# Mutations in a nanobody against a Prochlorococcus marinus nucleic-acid-binding protein

The target is a predicted nucleic-acid-binding protein from Prochlorococcus marinus, implicated in transcription termination.

Target sequence (possibly a single domain): MSQPPILRRCVACKKVLDRKYFLKVTRDFQNGVVFSGGMGRSAYLCPTESCFQEALKRKRLQKSLRCDIHSSVFNMLQKQLNTCIDSDTEA

Starting nanobody, numbered sequentially: EVQLQESGGGLVQAGGSLRLSCAASGRTSNLVGMGWFRQAPGKEREFVAEIVMVNGRTYYADSVKGRFTISRDNAKNTVYLQMNSLKPEDTAVYYCAAFSVDDREYKYWGQGTQVTVSS

The predicted pose of the binder on its target:
Amino acid sequence: MSQPPILRRCVACKKVLDRKYFLKVTRDFQNGVVFSGGMGRSAYLCPTESCFQEALKRKRLQKSLRCDIHSSVFNMLQKQLNTCIDSDTEA
Amino acid sequence: EVQLQESGGGLVQAGGSLRLSCAASGRTSNLVGMGWFRQAPGKEREFVAEIVMVNGRTYYADSVKGRFTISRDNAKNTVYLQMNSLKPEDTAVYYCAAFSVDDREYKYWGQGTQVTVSS
Repeated sequence: MSQPPILRRCVACKKVLDRKYFLKVTRDFQNGVVFSGGMGRSAYLCPTESCFQEALKRKRLQKSLRCDIHSSVFNMLQKQLNTCIDSDTEA
Repeated sequence: EVQLQESGGGLVQAGGSLRLSCAASGRTSNLVGMGWFRQAPGKEREFVAEIVMVNGRTYYADSVKGRFTISRDNAKNTVYLQMNSLKPEDTAVYYCAAFSVDDREYKYWGQGTQVTVSS
């Protein structure tokens, strides 16, 4: 039997989906900002370029996590987004 | 708009294996999940497997766990279903399906590919 969805809200566009479909960023108490696991406050973002850019422009992740976020985290989020978003089906 | 094209169906003896492919084309950048469903004659369409686009995590119906594996080719917008230890009850039309960030449920469907498992 399937598990019920665990709904979360995108910090950029406010759309609600099962959390498994979002990019997830966690402010871990020991390891800083991490993309999987971690214990602490989490933020969720649609895996779309528009939501990523909105989050950058308006500091949505920083506000949600209540911390500054190093540029390397945004670089890694961009890489994850590029992997999800295939621009076309040709090389 | 997203188009899905299945391939790889066919006739196989029980205990055998098949690998289904689903190629996605069009505006695939907003897809958040892709998966497989199946429908046997006289039965309702049922969930088989799903892969989540953002992290590759997979989910399976209990009836296929341990026998079927969903996977993705990161470079080609193609999702596969490896079906091992096939049983006659796996006989069905298998549909590739996808849903985008803008949808609440699977919206895009392929035309289906027949899998027939003989005893």

All structures and effects described here are computed predictions, plausible but not verified by experiment.

Step 1. V32F+V52Y+V54Y places aromatic rings in the nanobody's CDR1 and CDR2. V32 rests on target Y21 and P47, V52 on target K20 and Y21, and V54 on target F22, L23, P47 and C84. The variant is predicted to bind far more weakly than the starting design and has no reliable pose. The rings may crowd a close-fitting surface, although their effects cannot be separated.

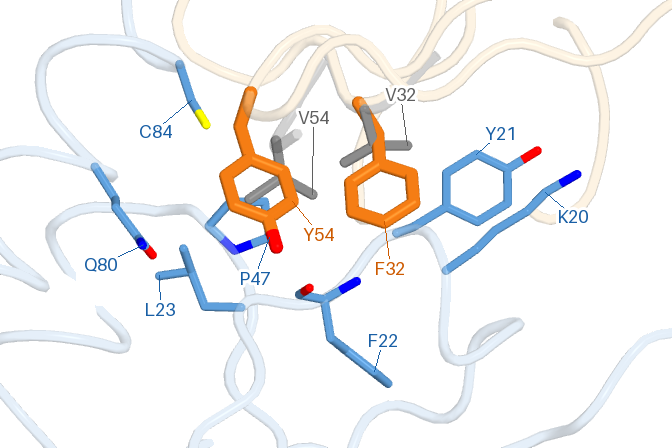
V54Y and V32F, overlaid on the earlier pose near target K20, Y21, F22, L23, P47 and C84, with old side chains gray, new ones orange and target residues blue. Dashes in these pictures mark polar contacts in a single prediction; the text counts only contacts that most of the models share.

Step 2. T28N alters a CDR1 residue that makes no consistent contact with the target. Predicted binding is essentially unchanged, and the starting design remains the running best. Asparagine finds no partner either, and nanobody V54 loses contact with target F22 at no apparent cost.

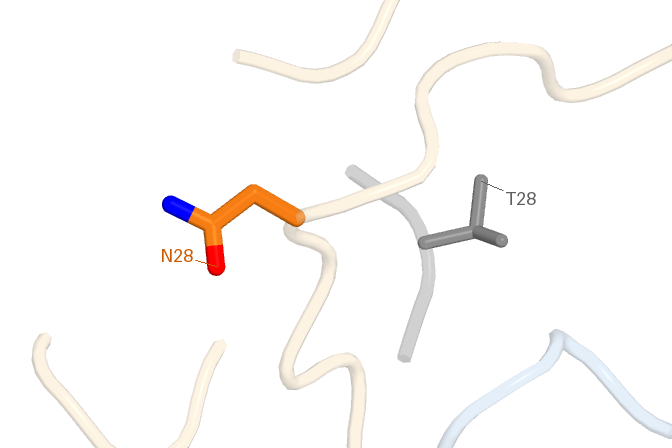
T28N, with the old binder overlaid on the new pose and no target residue close enough to draw.

Step 3. Y59L removes the CDR2 ring that lies against target K20. The model predicts weaker binding and cannot place the variant with confidence. Tyrosine's broad face probably covers the lysine's aliphatic stem better than leucine can.

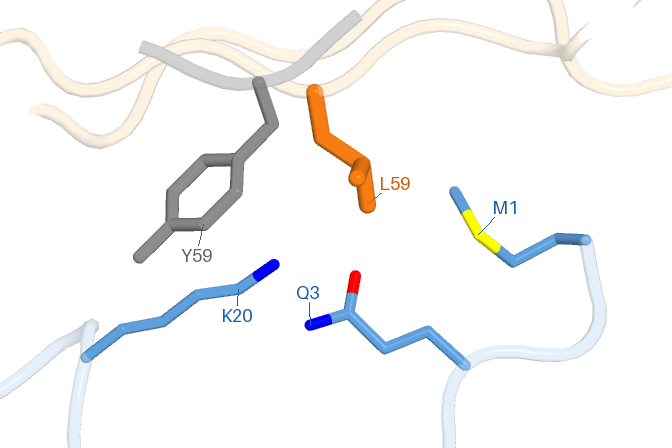
Y59L beside target M1, Q3 and K20.

Step 4. N30S+V54L+V101S changes all three CDRs. N30 grazes target T48, V54 occupies the patch around target L23 and P47, and V101 lies on target C46 and T48. This combination is predicted to bind more weakly, with an uncertain pose. Lost nonpolar packing at 101 or a poorly fitting leucine at 54 could be responsible, but neither is tested alone.

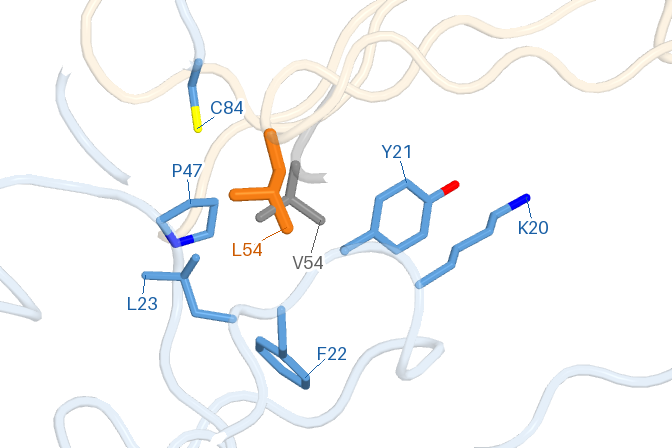
V54L among target K20, Y21, F22, L23, P47 and C84.

Step 5. V52Q replaces the CDR2 valine that sits against target K20 and Y21. Predicted binding becomes far weaker, and no dependable pose emerges. The lysine stem and tyrosine ring likely suit a compact hydrocarbon better than a longer, polar amide.

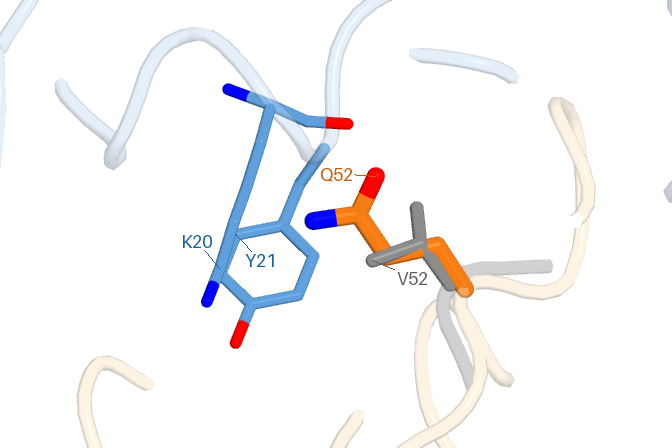
V52Q, overlaid on the earlier pose at target K20 and Y21.

Step 6. F99V shrinks the CDR3 residue that leans on target Y21. The variant is predicted to bind more tightly and becomes the running best. V99 still touches Y21, and nanobody R104 now reaches target V16, while nanobody V54 gives up target F22 and C84. The smaller side chain may let CDR3 settle more comfortably against the target.

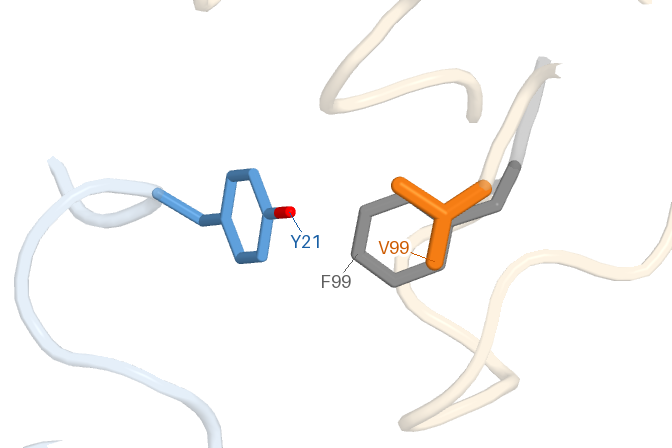
F99V next to target Y21.

Step 7. V32A trims the CDR1 side chain that spans target Y21 and P47. The change is predicted to weaken binding relative to the running best. Alanine keeps Y21 but no longer reaches P47, which nanobody V101 touches instead. Valine's extra methyl groups probably fill space between the two target rings.

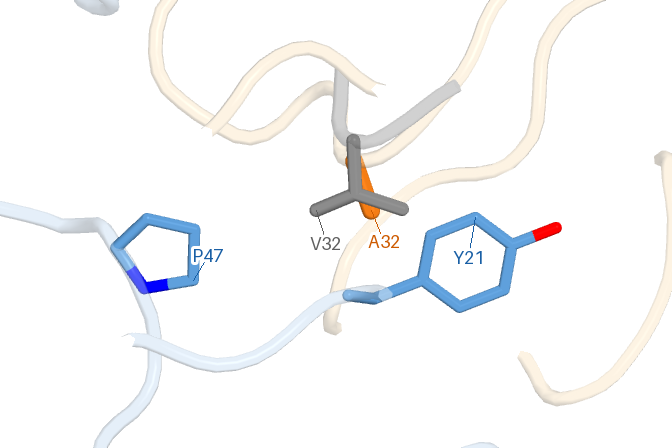
V32A with target Y21 and P47.

Step 8. S29I enlarges a CDR1 residue that only brushes target I85 and D88. The variant is expected to bind about as tightly as the running best and is not retained. I29 does nestle against I85, but this nonpolar contact at the interface's edge apparently adds little.

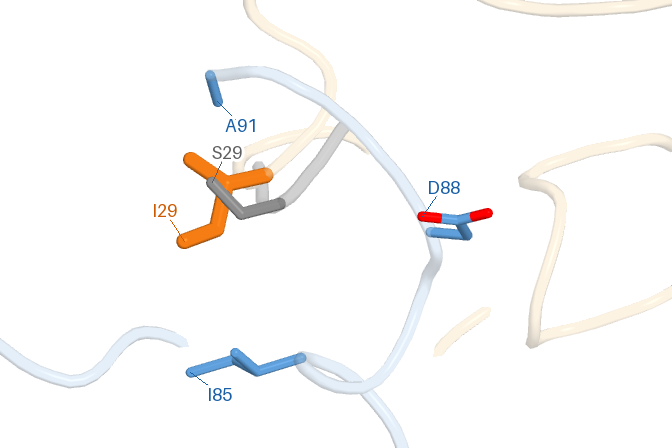
S29I near target I85, D88 and A91.

Step 9. G26K adds a charged side chain to CDR1 where glycine has no regular target partner. Predicted binding stays about level, so glycine remains. Nanobody V54 regains target C84, but the lysine itself engages nothing consistently and probably stays in solvent.

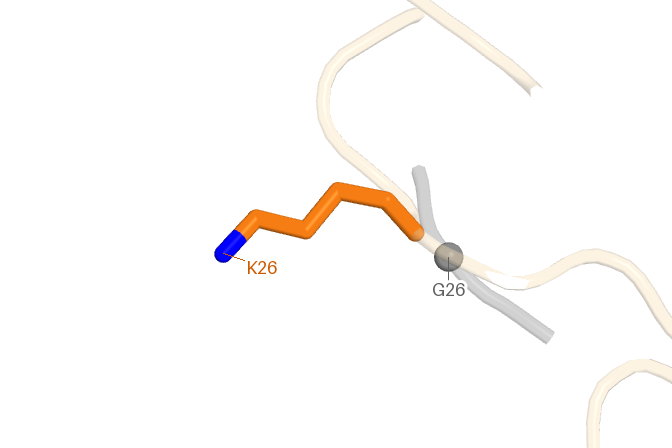
G26K, with no target residue within drawing range.

Step 10. T28P replaces a CDR1 threonine that, in the running best, hydrogen-bonds to target D88. No appreciable change in binding is predicted, and the mutation is set aside. Proline cannot donate a hydrogen bond and only skims D88, suggesting that the threonine's bond contributes little.

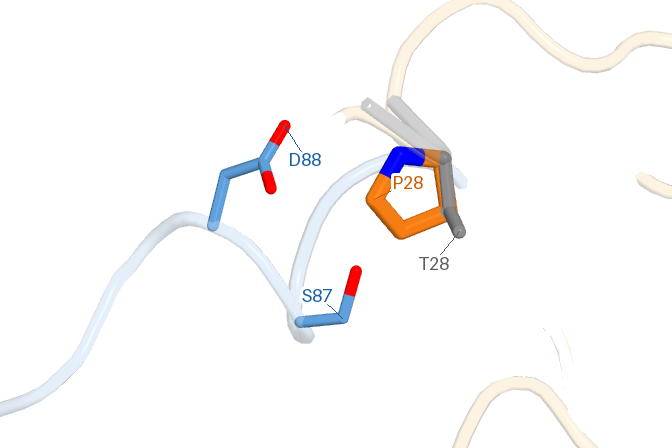
T28P beside target S87 and D88.

Step 11. M53L+V54I+R104G alters CDR2 and CDR3. M53 lightly touches target C84, V54 rests on target L23 and P47, and R104 lies against target V16 and hydrogen-bonds to its backbone. Together the mutations are predicted to tighten binding, and all three enter the running best. The pose shifts: I54 adds target Q80 to its contacts, L53 still grazes C84, and G104 only brushes target L17. Nanobody framework residue K76 also meets C84. Isoleucine may fill its patch better while keeping valine's β-branched shape, but no single mutation can be credited.

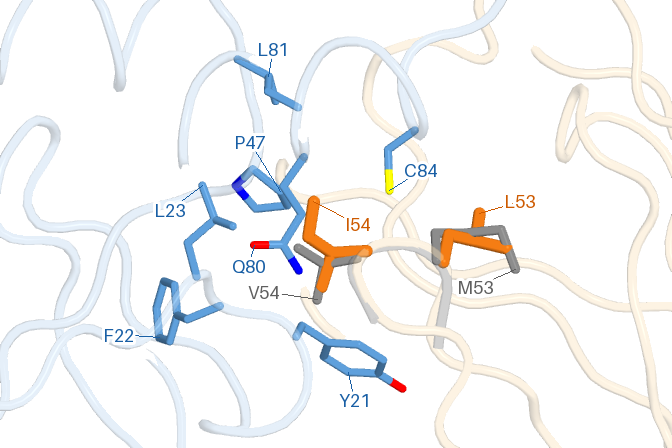
V54I and M53L near target Y21, F22, L23, P47, Q80, L81 and C84.

Step 12. T28V swaps a hydroxyl for a methyl group at a CDR1 position that has no stable target contact in the shifted pose. The variant is predicted to bind far more tightly and takes over as the running best. V28 lies against target D86, and the backbones of nanobody V28 and S29 hydrogen-bond to target D88. The backbone of nanobody G26 also bonds to target T89. Valine favors extended conformations and may align CDR1 with the target's C-terminal tail. Asparagine and proline gave no such gain, though both were tried on earlier designs.

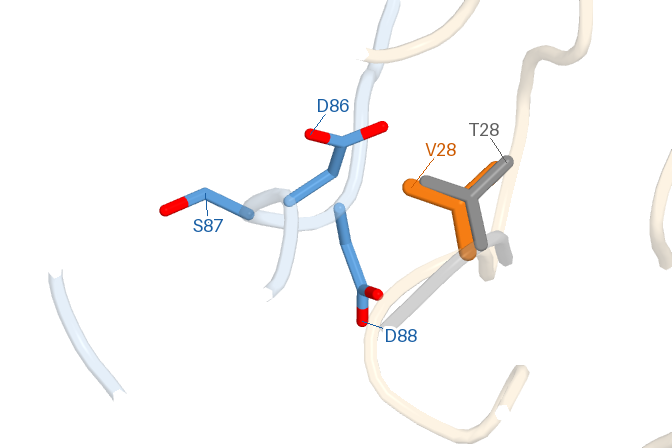
T28V alongside target D86, S87 and D88.

Step 13. S100P constrains CDR3 at a residue in marginal contact with target L17. Binding is predicted to be much the same, and serine stays. Proline makes no lasting target contact, so this side chain appears to matter little to the interface.

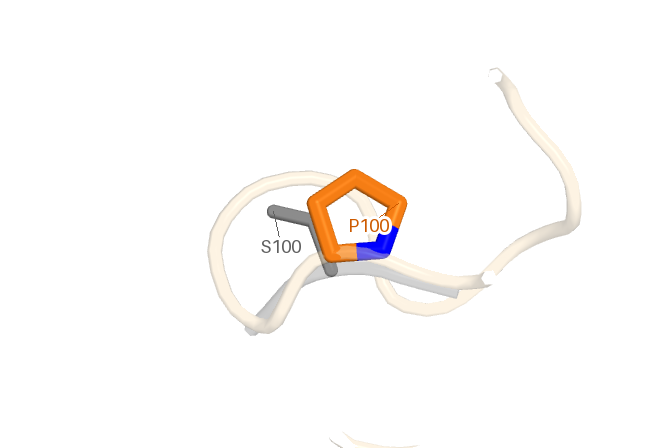
S100P, with no target residue near enough to show.

Step 14. N55L makes a CDR2 residue nonpolar where it lightly touches target K20 and Q80. The prediction is for much weaker binding. L55 presses on Q80, and nanobody I54 gains target Y21 and C84 but loses target P47 and its backbone hydrogen bond to Q80. Nanobody V28 leaves target D86, while nanobody R72 bonds to the backbone of target T83. Asparagine often stabilizes turns and may hold CDR2 in the shape that seats I54.

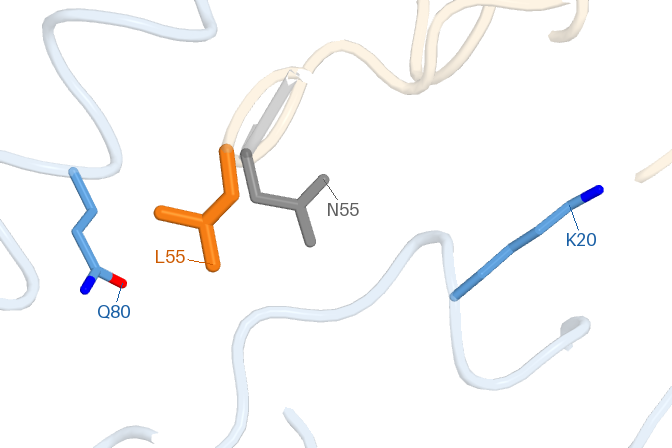
N55L with target K20 and Q80.

Step 15. R27Y+E50F+I54W introduces aromatics into CDR1 and CDR2. R27 lies along target D88, and E50 forms a salt bridge with target K20 and a hydrogen bond with target Y21. I54 contacts target L23, P47, Q80, L81 and I85. The variant is predicted to bind far more weakly, without a credible pose. Phenylalanine cannot supply the polar bonds of E50, and tryptophan may overfill the site at 54, though the causes are not isolated.

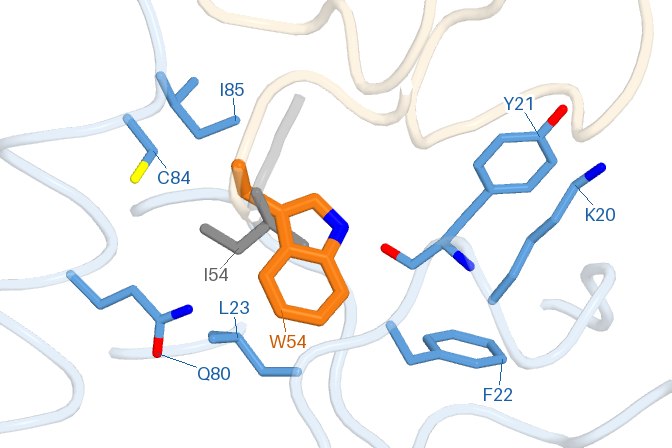
I54W, overlaid on the earlier pose among target K20, Y21, F22, L23, Q80, C84 and I85.

Step 16. E50L changes only the CDR2 glutamate that pairs with target K20 and both bonds to and rests on target Y21. Far weaker binding is predicted, and the pose is unresolved. Leucine offers similar bulk without a charge or hydrogen-bond acceptor, so the carboxylate is probably what this site needs.

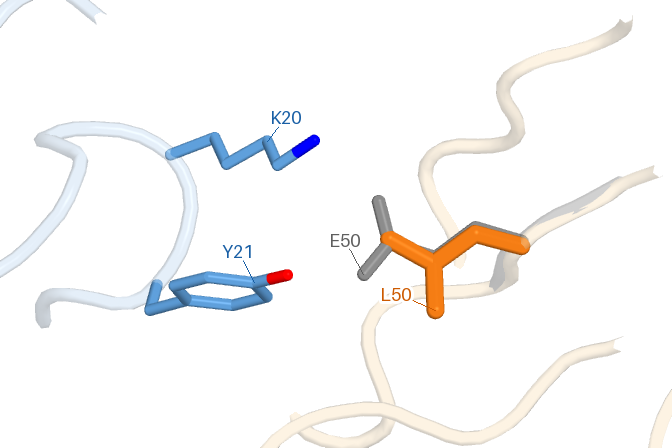
E50L, overlaid on the earlier pose at target K20 and Y21.

Step 17. V101D puts a charge on the CDR3 residue that sits against target L17 and C46. The mutation is predicted to weaken binding sharply. D101 only grazes target K15, L17 and T48, forming no salt bridge with the lysine. Nanobody I54 gains target C84 but loses target I85 and its backbone bond to Q80. A carboxylate is likely costly to desolvate against this nonpolar patch.

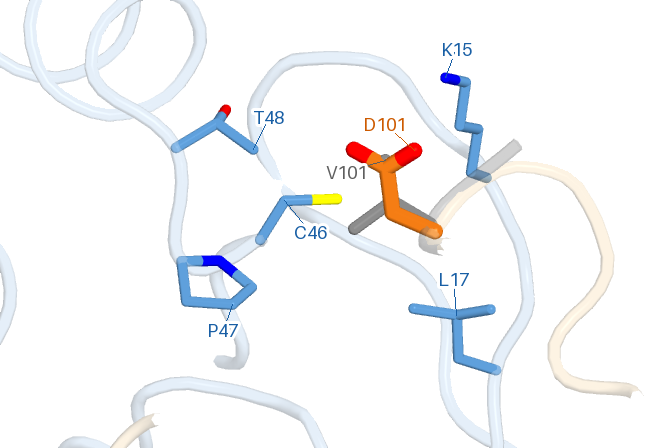
V101D near target K15, L17, C46, P47 and T48.

The best design overall comes from step 12 and carries T28V+M53L+V54I+F99V+R104G. It has a confidently modelled interface and is predicted to bind far more tightly than the starting nanobody.

Final sequence: EVQLQESGGGLVQAGGSLRLSCAASGRVSNLVGMGWFRQAPGKEREFVAEIVLINGRTYYADSVKGRFTISRDNAKNTVYLQMNSLKPEDTAVYYCAAVSVDDGEYKYWGQGTQVTVSS

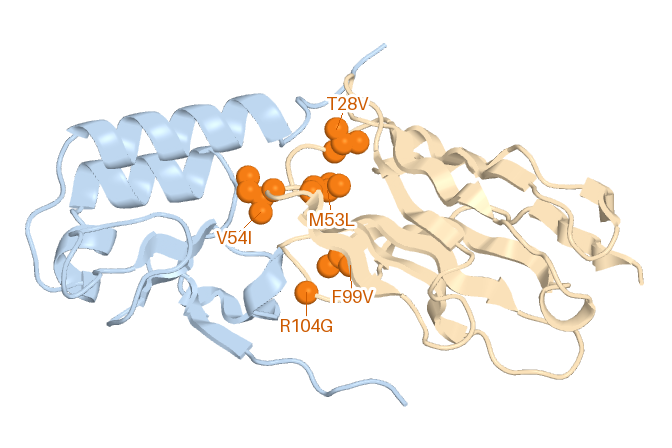
The final complex, with the target pale blue, the nanobody pale orange and side chains that differ from the start as orange spheres.

The predictions favor a binder centered on target K20 and Y21, with glutamate at nanobody position 50 for polar bonds, valines at 32, 52 and 99 around Y21, and tyrosine at 59 against K20. They also favor branched nonpolar residues on the neighboring patches: valine at 101 on target L17 and C46, and isoleucine at 54 among target L23, P47, Q80, L81 and I85, although that isoleucine was never introduced alone. Valine at 28 appears to help the CDR1 backbone bond to target D88 and T89, while framework R72 and N77 meet target D86. The changes tried at nanobody positions 26, 29 and 100 make little difference. The predictions argue against removing the carboxylate at 50, putting polar side chains at 52 or 101, trimming 32 to alanine, and placing leucine at 55 or 59. Aromatics at 32, 52 or 54 also look unfavorable, though they were tried only in combinations.